The target is a DUF4258 domain-containing protein from the bacterium Sorangium cellulosum, possibly one domain of it. The binding site covers the face of a helix, the loop leading into it, and neighbouring parts of a second helix and a later loop. The binder is a 76-residue minibinder with an opening loop and two helices.

Target sequence: MAAVLAEPLAPPAAKALILDTLANGEVTFSNHALDEMSKEDPDITEEEVFAVLRGGIVEPAEFRSGSWRYRVRAMGVYVVIAFRSEIRVKVVTAWRVRR

Starting binder: QPRIYYYTEEELAEIEEELREQLERNERELRRLEAAGASEEEIEEARRRVRSGRQINEGILRRGRENLEEQRREQQ

A model of the two together, with the target as the first chain:
């Protein structure tokens, strides 16, 4: 049986599950995320998002639009994800941080 | 879905330690709530978090070990 997520996850647990999903699961992008990524200069690529998720710092979860969301930051980029299951992550949006 | 990356043994060991520490924090929180006489609802929610955490950690570590083994076979 697949494990049931008790959300919100604390940042260390969320990070571990994100890494597990990158290595062993499935990552998808919402149309909104792809649109927002294409608006940046330069564009944010999927490869860049994966790098942020792999190496970034996970912030405490926030509940938004009916699901728990986790913001991950690295390399001047923020990525927001939601877990769809213990092996599926959806990228909800991403943007570059101004300095 | 294509595999995005492989763990190193060191990465998985670090993940395992972080997961153990988080589970221990959740277990301490449960014990704190029980000792404080928290509501049955609060205690059951804390119990769910401990149970869920154990199951999720087991899955992460199992898949992580399989990831490392697959990596070694592909490098041969």
């Amino acid at each position: 049986m697949a494990a049931v997520l008790a959300e919100p996850l604390a940042p260390p647990a969320a990070k571990a599950l994100i890494l597990d999903t990158l290595a062993n699961g499935e990552v998808t992008f919402s149309n909104h995320a792809l649109d927002e990524m294409s608006k940046e200069d330069p564009d944010i690529t999927e490869e860049e998002v994966f790098a942020v998720l792999r190496g970034g710092i996970v912030e405490p979860a926030e509940f938004r639009s009916g699901s728990w969301r986790y913001r991950v930051r690295a390399m001047g980029v923020y990525v927001v994800i939601a877990f769809r299951s213990e092996i599926r992550v959806k990228v909800v949006t991403a943007w570059r941080v101004r300095r | 879905q294509p595999r995005i990356y492989y763990y190193t043994e060191e990465e998985l060991a670090e993940i395992e330690e972080e997961l153990r520490e988080q589970l221990e924090r959740n277990e301490r929180e449960l014990r704190r709530l029980e000792a404080a006489g928290a509501s049955e609802e609060e205690i059951e929610e804390a119990r769910r978090r401990v149970r869920s955490g154990r199951q999720i950690n087991e899955g992460i570590l199992r898949r992580g070990r399989e990831n490392l083994e697959e990596q070694r076979r592909e490098q041969q």

Every structure and binding outcome here comes from computation, not experiment. Each step applies two mutations to the template, the best design so far. Mutated positions always belong to the binder.

## Step 1: positions 5 and 52

What would you expect from Y to D at position 5 and S to Y at position 52? Loop residue Y5 rests against target L19, L22, A23 and R54. S52, in helix 2, hydrogen-bonds to the backbone of target V4 and A6.

Result: Binding is predicted to be much weaker, with no reliable bound structure. Aspartate may be a poor substitute on a largely hydrophobic patch, and tyrosine may be too bulky so near the target backbone. Either could be responsible.

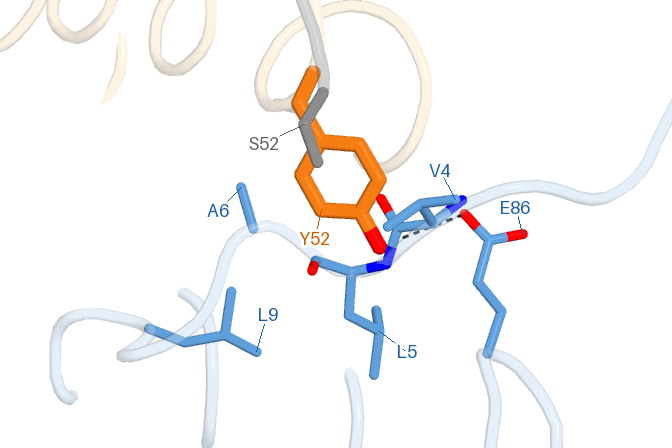
S to Y at position 52 near target V4, L5 and A6, with the old side chain gray, the new one orange and target residues blue. These views use one predicted model apiece and draw its polar contacts as dashes; only those that persist from model to model count as bonds in the text.

## Step 2: positions 1 and 67

True or false: Q to D at position 1 and N to Y at position 67 would cost predicted binding. Q1, at the loop's tip, grazes target V27, while N67 in helix 2 hydrogen-bonds to target N24.

Result: True; the predicted loss is large, and the binder cannot be placed with confidence. Replacing a compact hydrogen-bonding amide with a large ring is the likelier cause, though it is not tested alone.

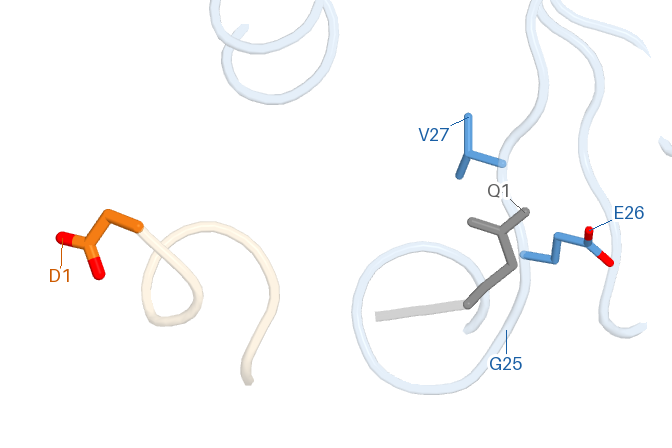
Q to D at position 1, overlaid on the template's pose near target G25, E26 and V27.

## Step 3: positions 4 and 63

Keep, cut or indifferent: I to V at position 4 with R to L at position 63? Loop residue I4 has no steady contact. R63, in helix 2, forms salt bridges with target D20 and E86 and lies against N24 and I87.

Result: Cut; predicted binding is far worse, and no convincing complex emerges. Leucine cannot pair with either acid, which plausibly removes an anchor.

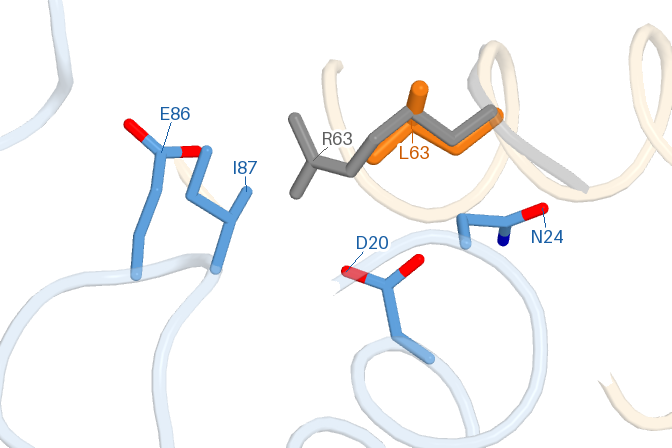
R to L at position 63, overlaid on the template's pose among target D20, N24, E86 and I87.

## Step 4: positions 4 and 18

Is I to V at position 4, with E to Q at position 18, likely to strengthen predicted binding? I4 has no lasting partner, and E18 in helix 1 only brushes target P12.

Result: Yes, predicted binding improves, and both mutations enter the template. Binder V4 sits against target L22 and forms a backbone-to-backbone hydrogen bond with it, while Q18 still just brushes P12. Closer seating of the loop may explain the gain, although removing a charge could contribute. Valine's success here also points to losing R63 as the trouble in step 3.

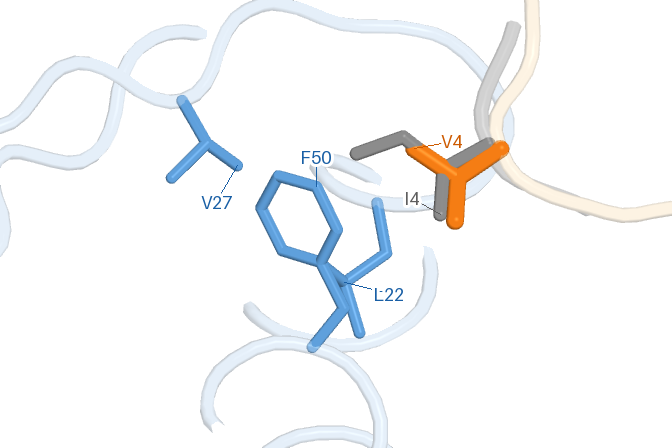
I to V at position 4 near target L22, V27 and F50.

## Step 5: positions 5 and 19

Would Y to F at position 5 and L to V at position 19 leave predicted binding unaffected? Binder Y5 contacts target L22, A23 and R54, and binder L19, in helix 1, contacts target A16.

Result: Yes, predicted binding is about the same, so the template stays. F5 keeps all three contacts, suggesting that the ring matters more than the hydroxyl. The shorter V19 hardly reaches A16. Elsewhere, binder Y6 gains a backbone hydrogen bond to target R54, and binder I56 leaves target E86.

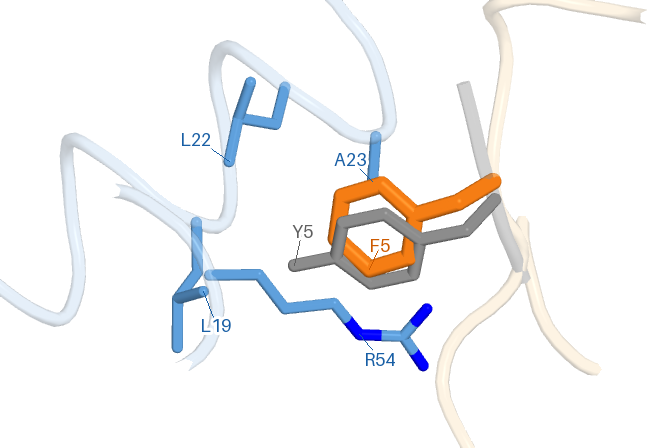
Y to F at position 5 beside target L19, L22, A23 and R54.

## Step 6: positions 3 and 55

What would you expect R to W at position 3 and Q to R at position 55 to do to binding? Loop residue R3 hydrogen-bonds to target N24 and the backbone of A23. Q55, in helix 2, skims target A3 and V4.

Result: They are predicted to weaken it greatly. W3 lies against target F50 but loses those hydrogen bonds, and R55 only skims A3 and E86. Binder I56 leaves target A3, and binder R63 loses its salt bridge to E86. The aromatic contact apparently cannot repay the lost polar ones.

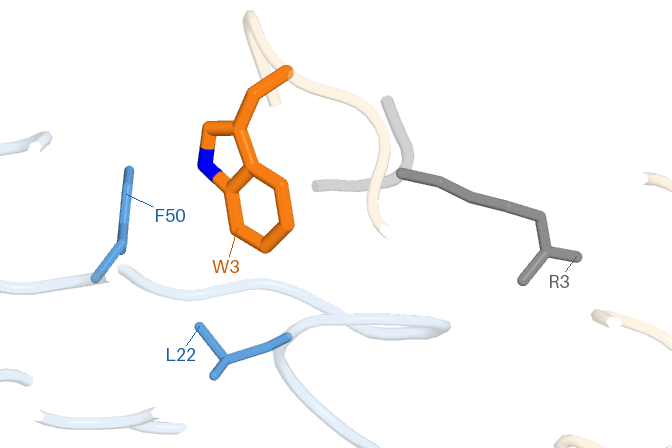
R to W at position 3 near target L22 and F50, with the old binder overlaid on the new pose.

## Step 7: positions 18 and 25

True or false: Q to Y at position 18 and R to A at position 25 would cost modelled binding. Both sit in helix 1, where Q18 grazes target P12 and R25 has no steady partner.

Result: True, the modelled loss is large. Y18 now packs against P12, and A25 stays out of contact. The contacts do not explain the drop.

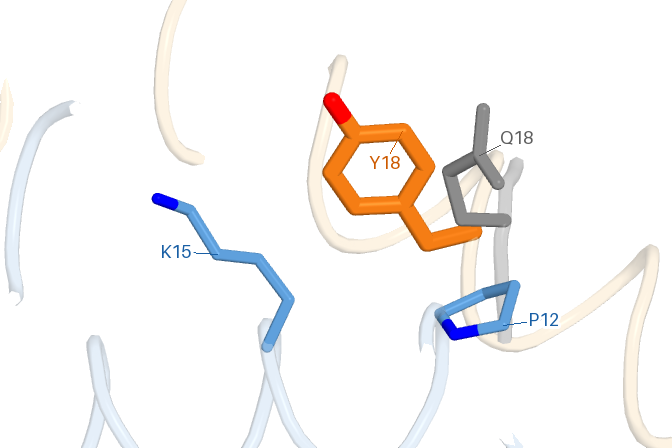
Q to Y at position 18 near target P12 and K15.

## Step 8: positions 1 and 11

What is your call on Q to E at position 1 with E to H at position 11: keep, cut or indifferent? Q1 now makes no steady contact. E11, in helix 1, forms a salt bridge with target R54.

Result: Cut; computed binding falls sharply, leaving no dependable pose. Histidine cannot reproduce the salt bridge, which may matter in this template, but the new charge at position 1 could share the blame.

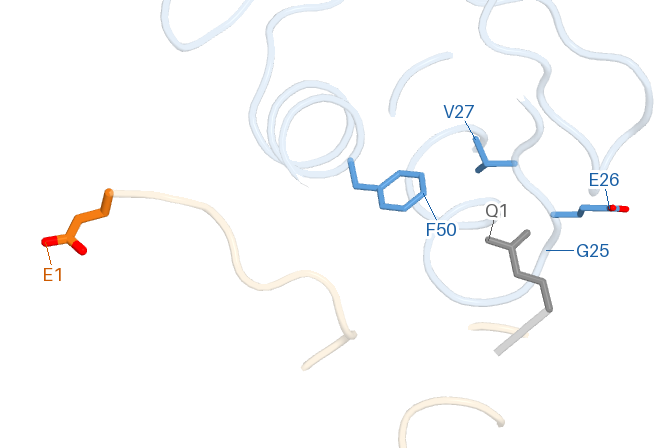
Q to E at position 1, overlaid on the template's pose near target G25, E26, V27 and F50.

## Step 9: positions 3 and 22

Are R to W at position 3 and Q to I at position 22 expected to strengthen binding? R3 hydrogen-bonds to target A23 and N24, and Q22 in helix 1 rests on target A10.

Result: No, they are predicted to weaken it severely. W3 again moves to F50, I22 contacts target P12 and A13 instead of A10, and binder I56 again leaves target A3. Two similar losses cast suspicion on tryptophan, without clearing its partners.

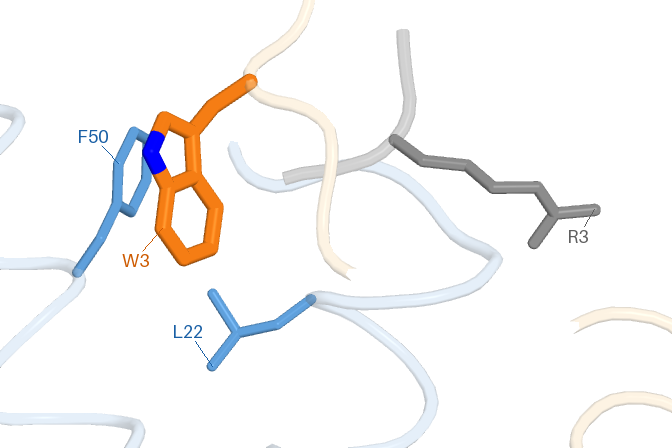
R to W at position 3 beside target L22 and F50, with the old binder overlaid on the new pose.

## Step 10: positions 1 and 11

Is it true that Q to M at position 1 and E to D at position 11 would leave computed binding unaffected? Q1 is free of steady contacts, while E11 pairs with target R54.

Result: No, binding is predicted to drop a long way. Neither new residue holds a contact, and binder I15 loses its packing against target L19. Aspartate keeps the charge but is one carbon shorter, perhaps too short to reach R54 from this pose.

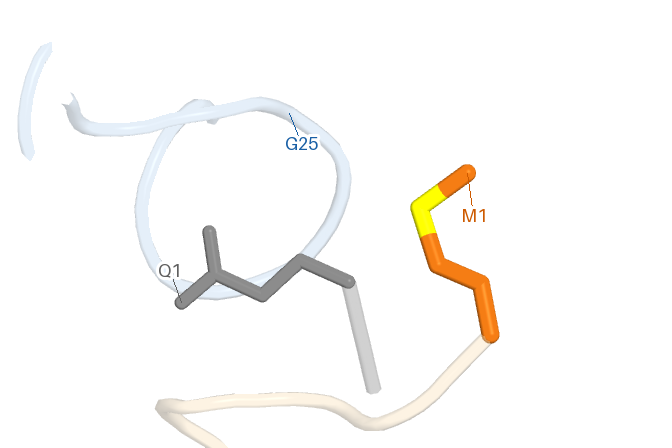
Q to M at position 1 near target G25, with the old binder overlaid on the new pose.

## Step 11: positions 5 and 60

What do you expect from Y to F at position 5 and I to N at position 60? Y5 contacts target L22, A23 and R54. I60, in helix 2, nestles against target A16, L17 and D20.

Result: Modelled binding is far weaker, without a trustworthy complex. Phenylalanine was tolerated in step 5, so asparagine is the main suspect. A polar amide is likely ill suited to covering A16 and L17.

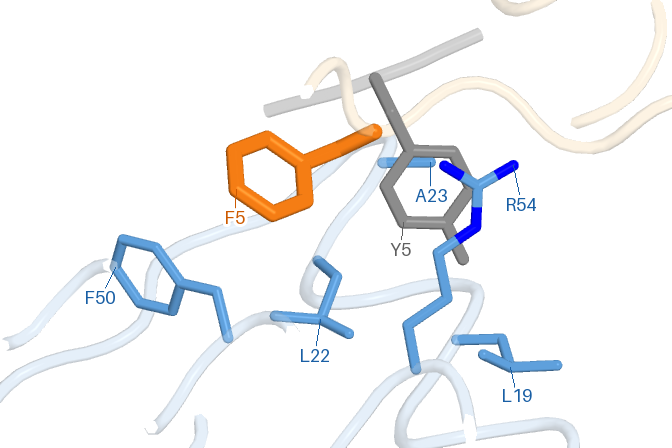
Y to F at position 5, overlaid on the template's pose near target L19, L22, A23, F50 and R54.

## Step 12: positions 3 and 60

True or false: R to S at position 3 and I to R at position 60 would cost predicted binding. R3 hydrogen-bonds to target A23 and N24, and I60 covers target A16, L17 and D20.

Result: True; predicted binding is far worse, and the binder's placement is uncertain. Although arginine might pair with D20, it puts a long, charged group on a hydrophobic spot. Serine may also be too short to replace R3.

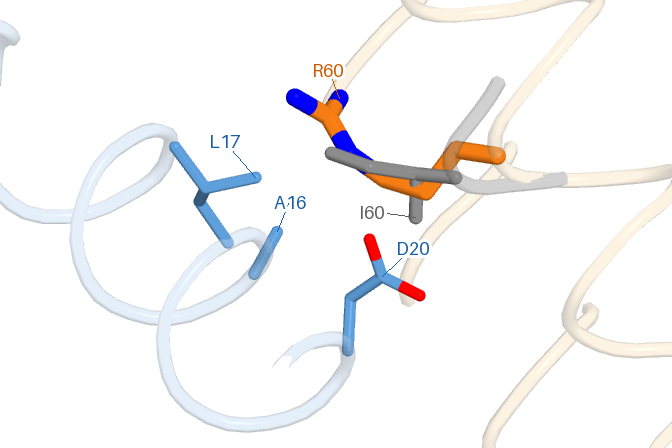
I to R at position 60, overlaid on the template's pose beside target A16, L17 and D20.

## Step 13: positions 1 and 4

Keep, cut or indifferent: Q to D at position 1 with V to R at position 4? Q1 has no steady partner. Binder V4 packs against target L22 and shares a backbone hydrogen bond with it.

Result: Keep; predicted binding improves, and both mutations join the template. D1 makes no steady contact and R4 merely grazes target A23, so the contacts leave the gain unexplained. Aspartate is evidently acceptable at position 1 here, adding to the suspicion on tyrosine in step 2.

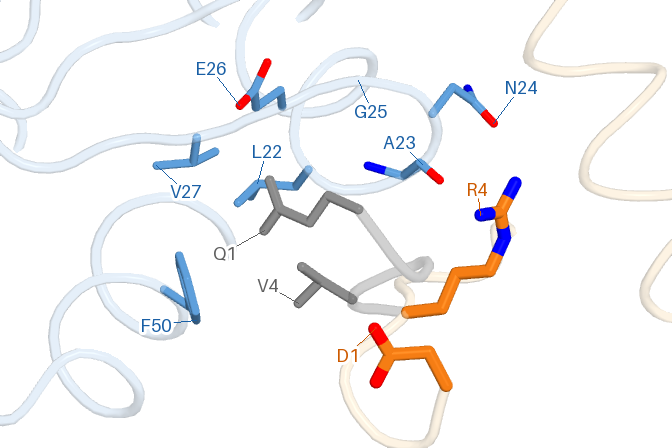
V to R at position 4 and Q to D at position 1, near target L22 through V27 and F50.

## Step 14: positions 15 and 22

Are I to L at position 15 and Q to L at position 22 expected to strengthen binding? In helix 1, I15 lightly touches target A16 and L19, and Q22 rests on target A10.

Result: No, they weaken computed binding greatly. Binder L15 packs against target A16, and binder L22 against P12 and A13. However, binder Y7 loses its hydrogen bond to the backbone of target D20, binder L19 leaves A16, and binder I56 leaves A3. The new packing may shift the binder at the expense of existing contacts.

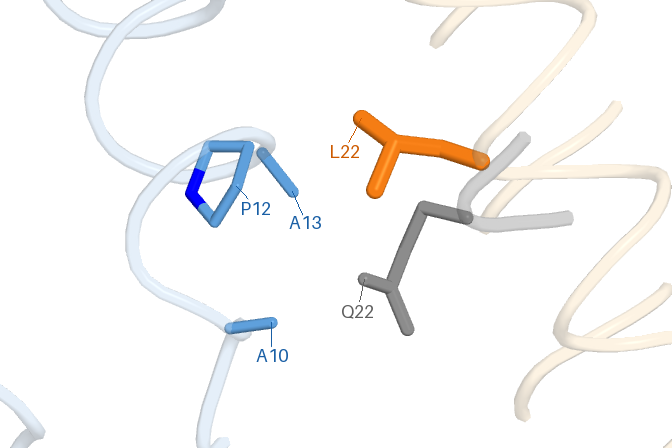
Q to L at position 22 near target A10, P12 and A13.

## Step 15: positions 7 and 19

Would Y to K at position 7 and L to N at position 19 leave modelled binding unaffected? Loop residue Y7 lies on target L19 and A23 and hydrogen-bonds to the backbone of D20. Binder L19 covers target A13 and A16.

Result: No, predicted binding drops steeply, and no credible pose remains. Both mutations put polar groups against hydrophobic surface, so either may be harmful.

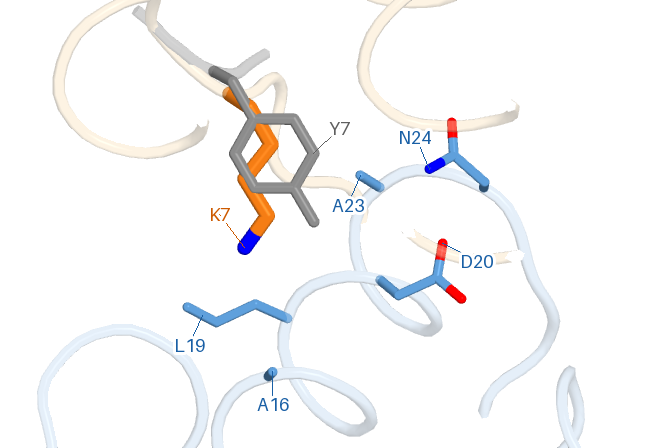
Y to K at position 7, overlaid on the template's pose near target L19, D20 and A23.

## Step 16: positions 11 and 56

What would you expect E to R at position 11 and I to V at position 56 to do to binding? In this template E11 no longer has a steady contact. I56, in helix 2, packs against target A3, L5 and E86.

Result: They are predicted to strengthen it, so both mutations are kept. R11 grazes target K15 and L19, and V56 retains only L5. Binder P2 gains packing on target E47 and a backbone hydrogen bond to R54, while binder Y5 gains a backbone-to-backbone hydrogen bond with target L22. Binder Y7 loses its bond to D20, and binder R63 leaves I87.

The gain may come from the loop reseating, though neither mutation can be credited alone. Unlike in steps 8 and 10, position 11 has no salt bridge to lose.

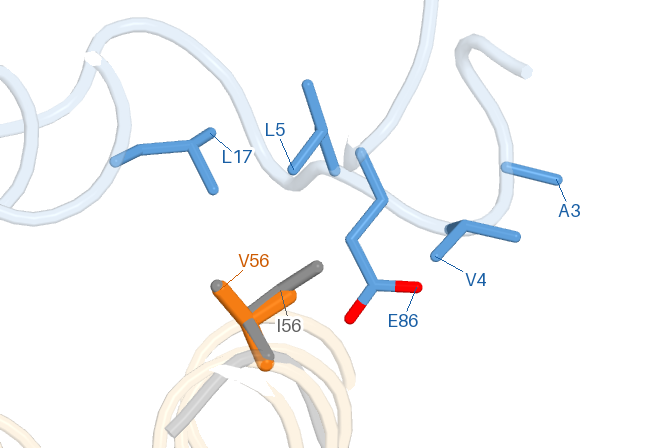
I to V at position 56 near target A3, V4, L5, L17 and E86.

## What this target wants

The best design is the one from step 16, with a confidently modelled interface and predicted binding far better than the start. It differs from the start at D1, R4, R11, Q18 and V56.

Final binder: DPRRYYYTEERLAEIEEQLREQLERNERELRRLEAAGASEEEIEEARRRVRSGRQVNEGILRRGRENLEEQRREQQ

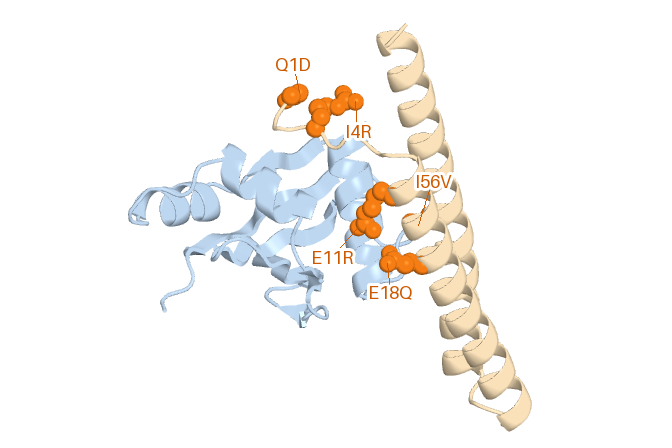
The final complex, with the target pale blue, the binder pale orange and side chains that differ from the start as orange spheres.

The predictions favor hydrophobic cover for the target's helix: an aromatic ring at binder position 5 against L19, L22, A23 and R54, tyrosine at 7 on A23, leucine at 19 on A13 and A16, and isoleucine at 60 on A16 and L17. Valine at 56 suffices to cover target L5.

Polar contacts surround this patch. Binder R63 pairs with target D20 and E86, while R49 and the small S52 hydrogen-bond to the backbone of the target's opening loop. The binder's own loop adds hydrogen bonds to target L22, A23 and R54, and its R3 ends up paired with target E46 and lying against F50.

Because mutations come in pairs, the warnings are inferences. The predictions argue against polar replacements at binder positions 5, 7, 19 and 60, large rings at 3, 52 and 67, and giving up the charge at 63. They also disfavor hydrophobic replacements at 18 and 22, where new packing near target P12 consistently accompanies much weaker predicted binding.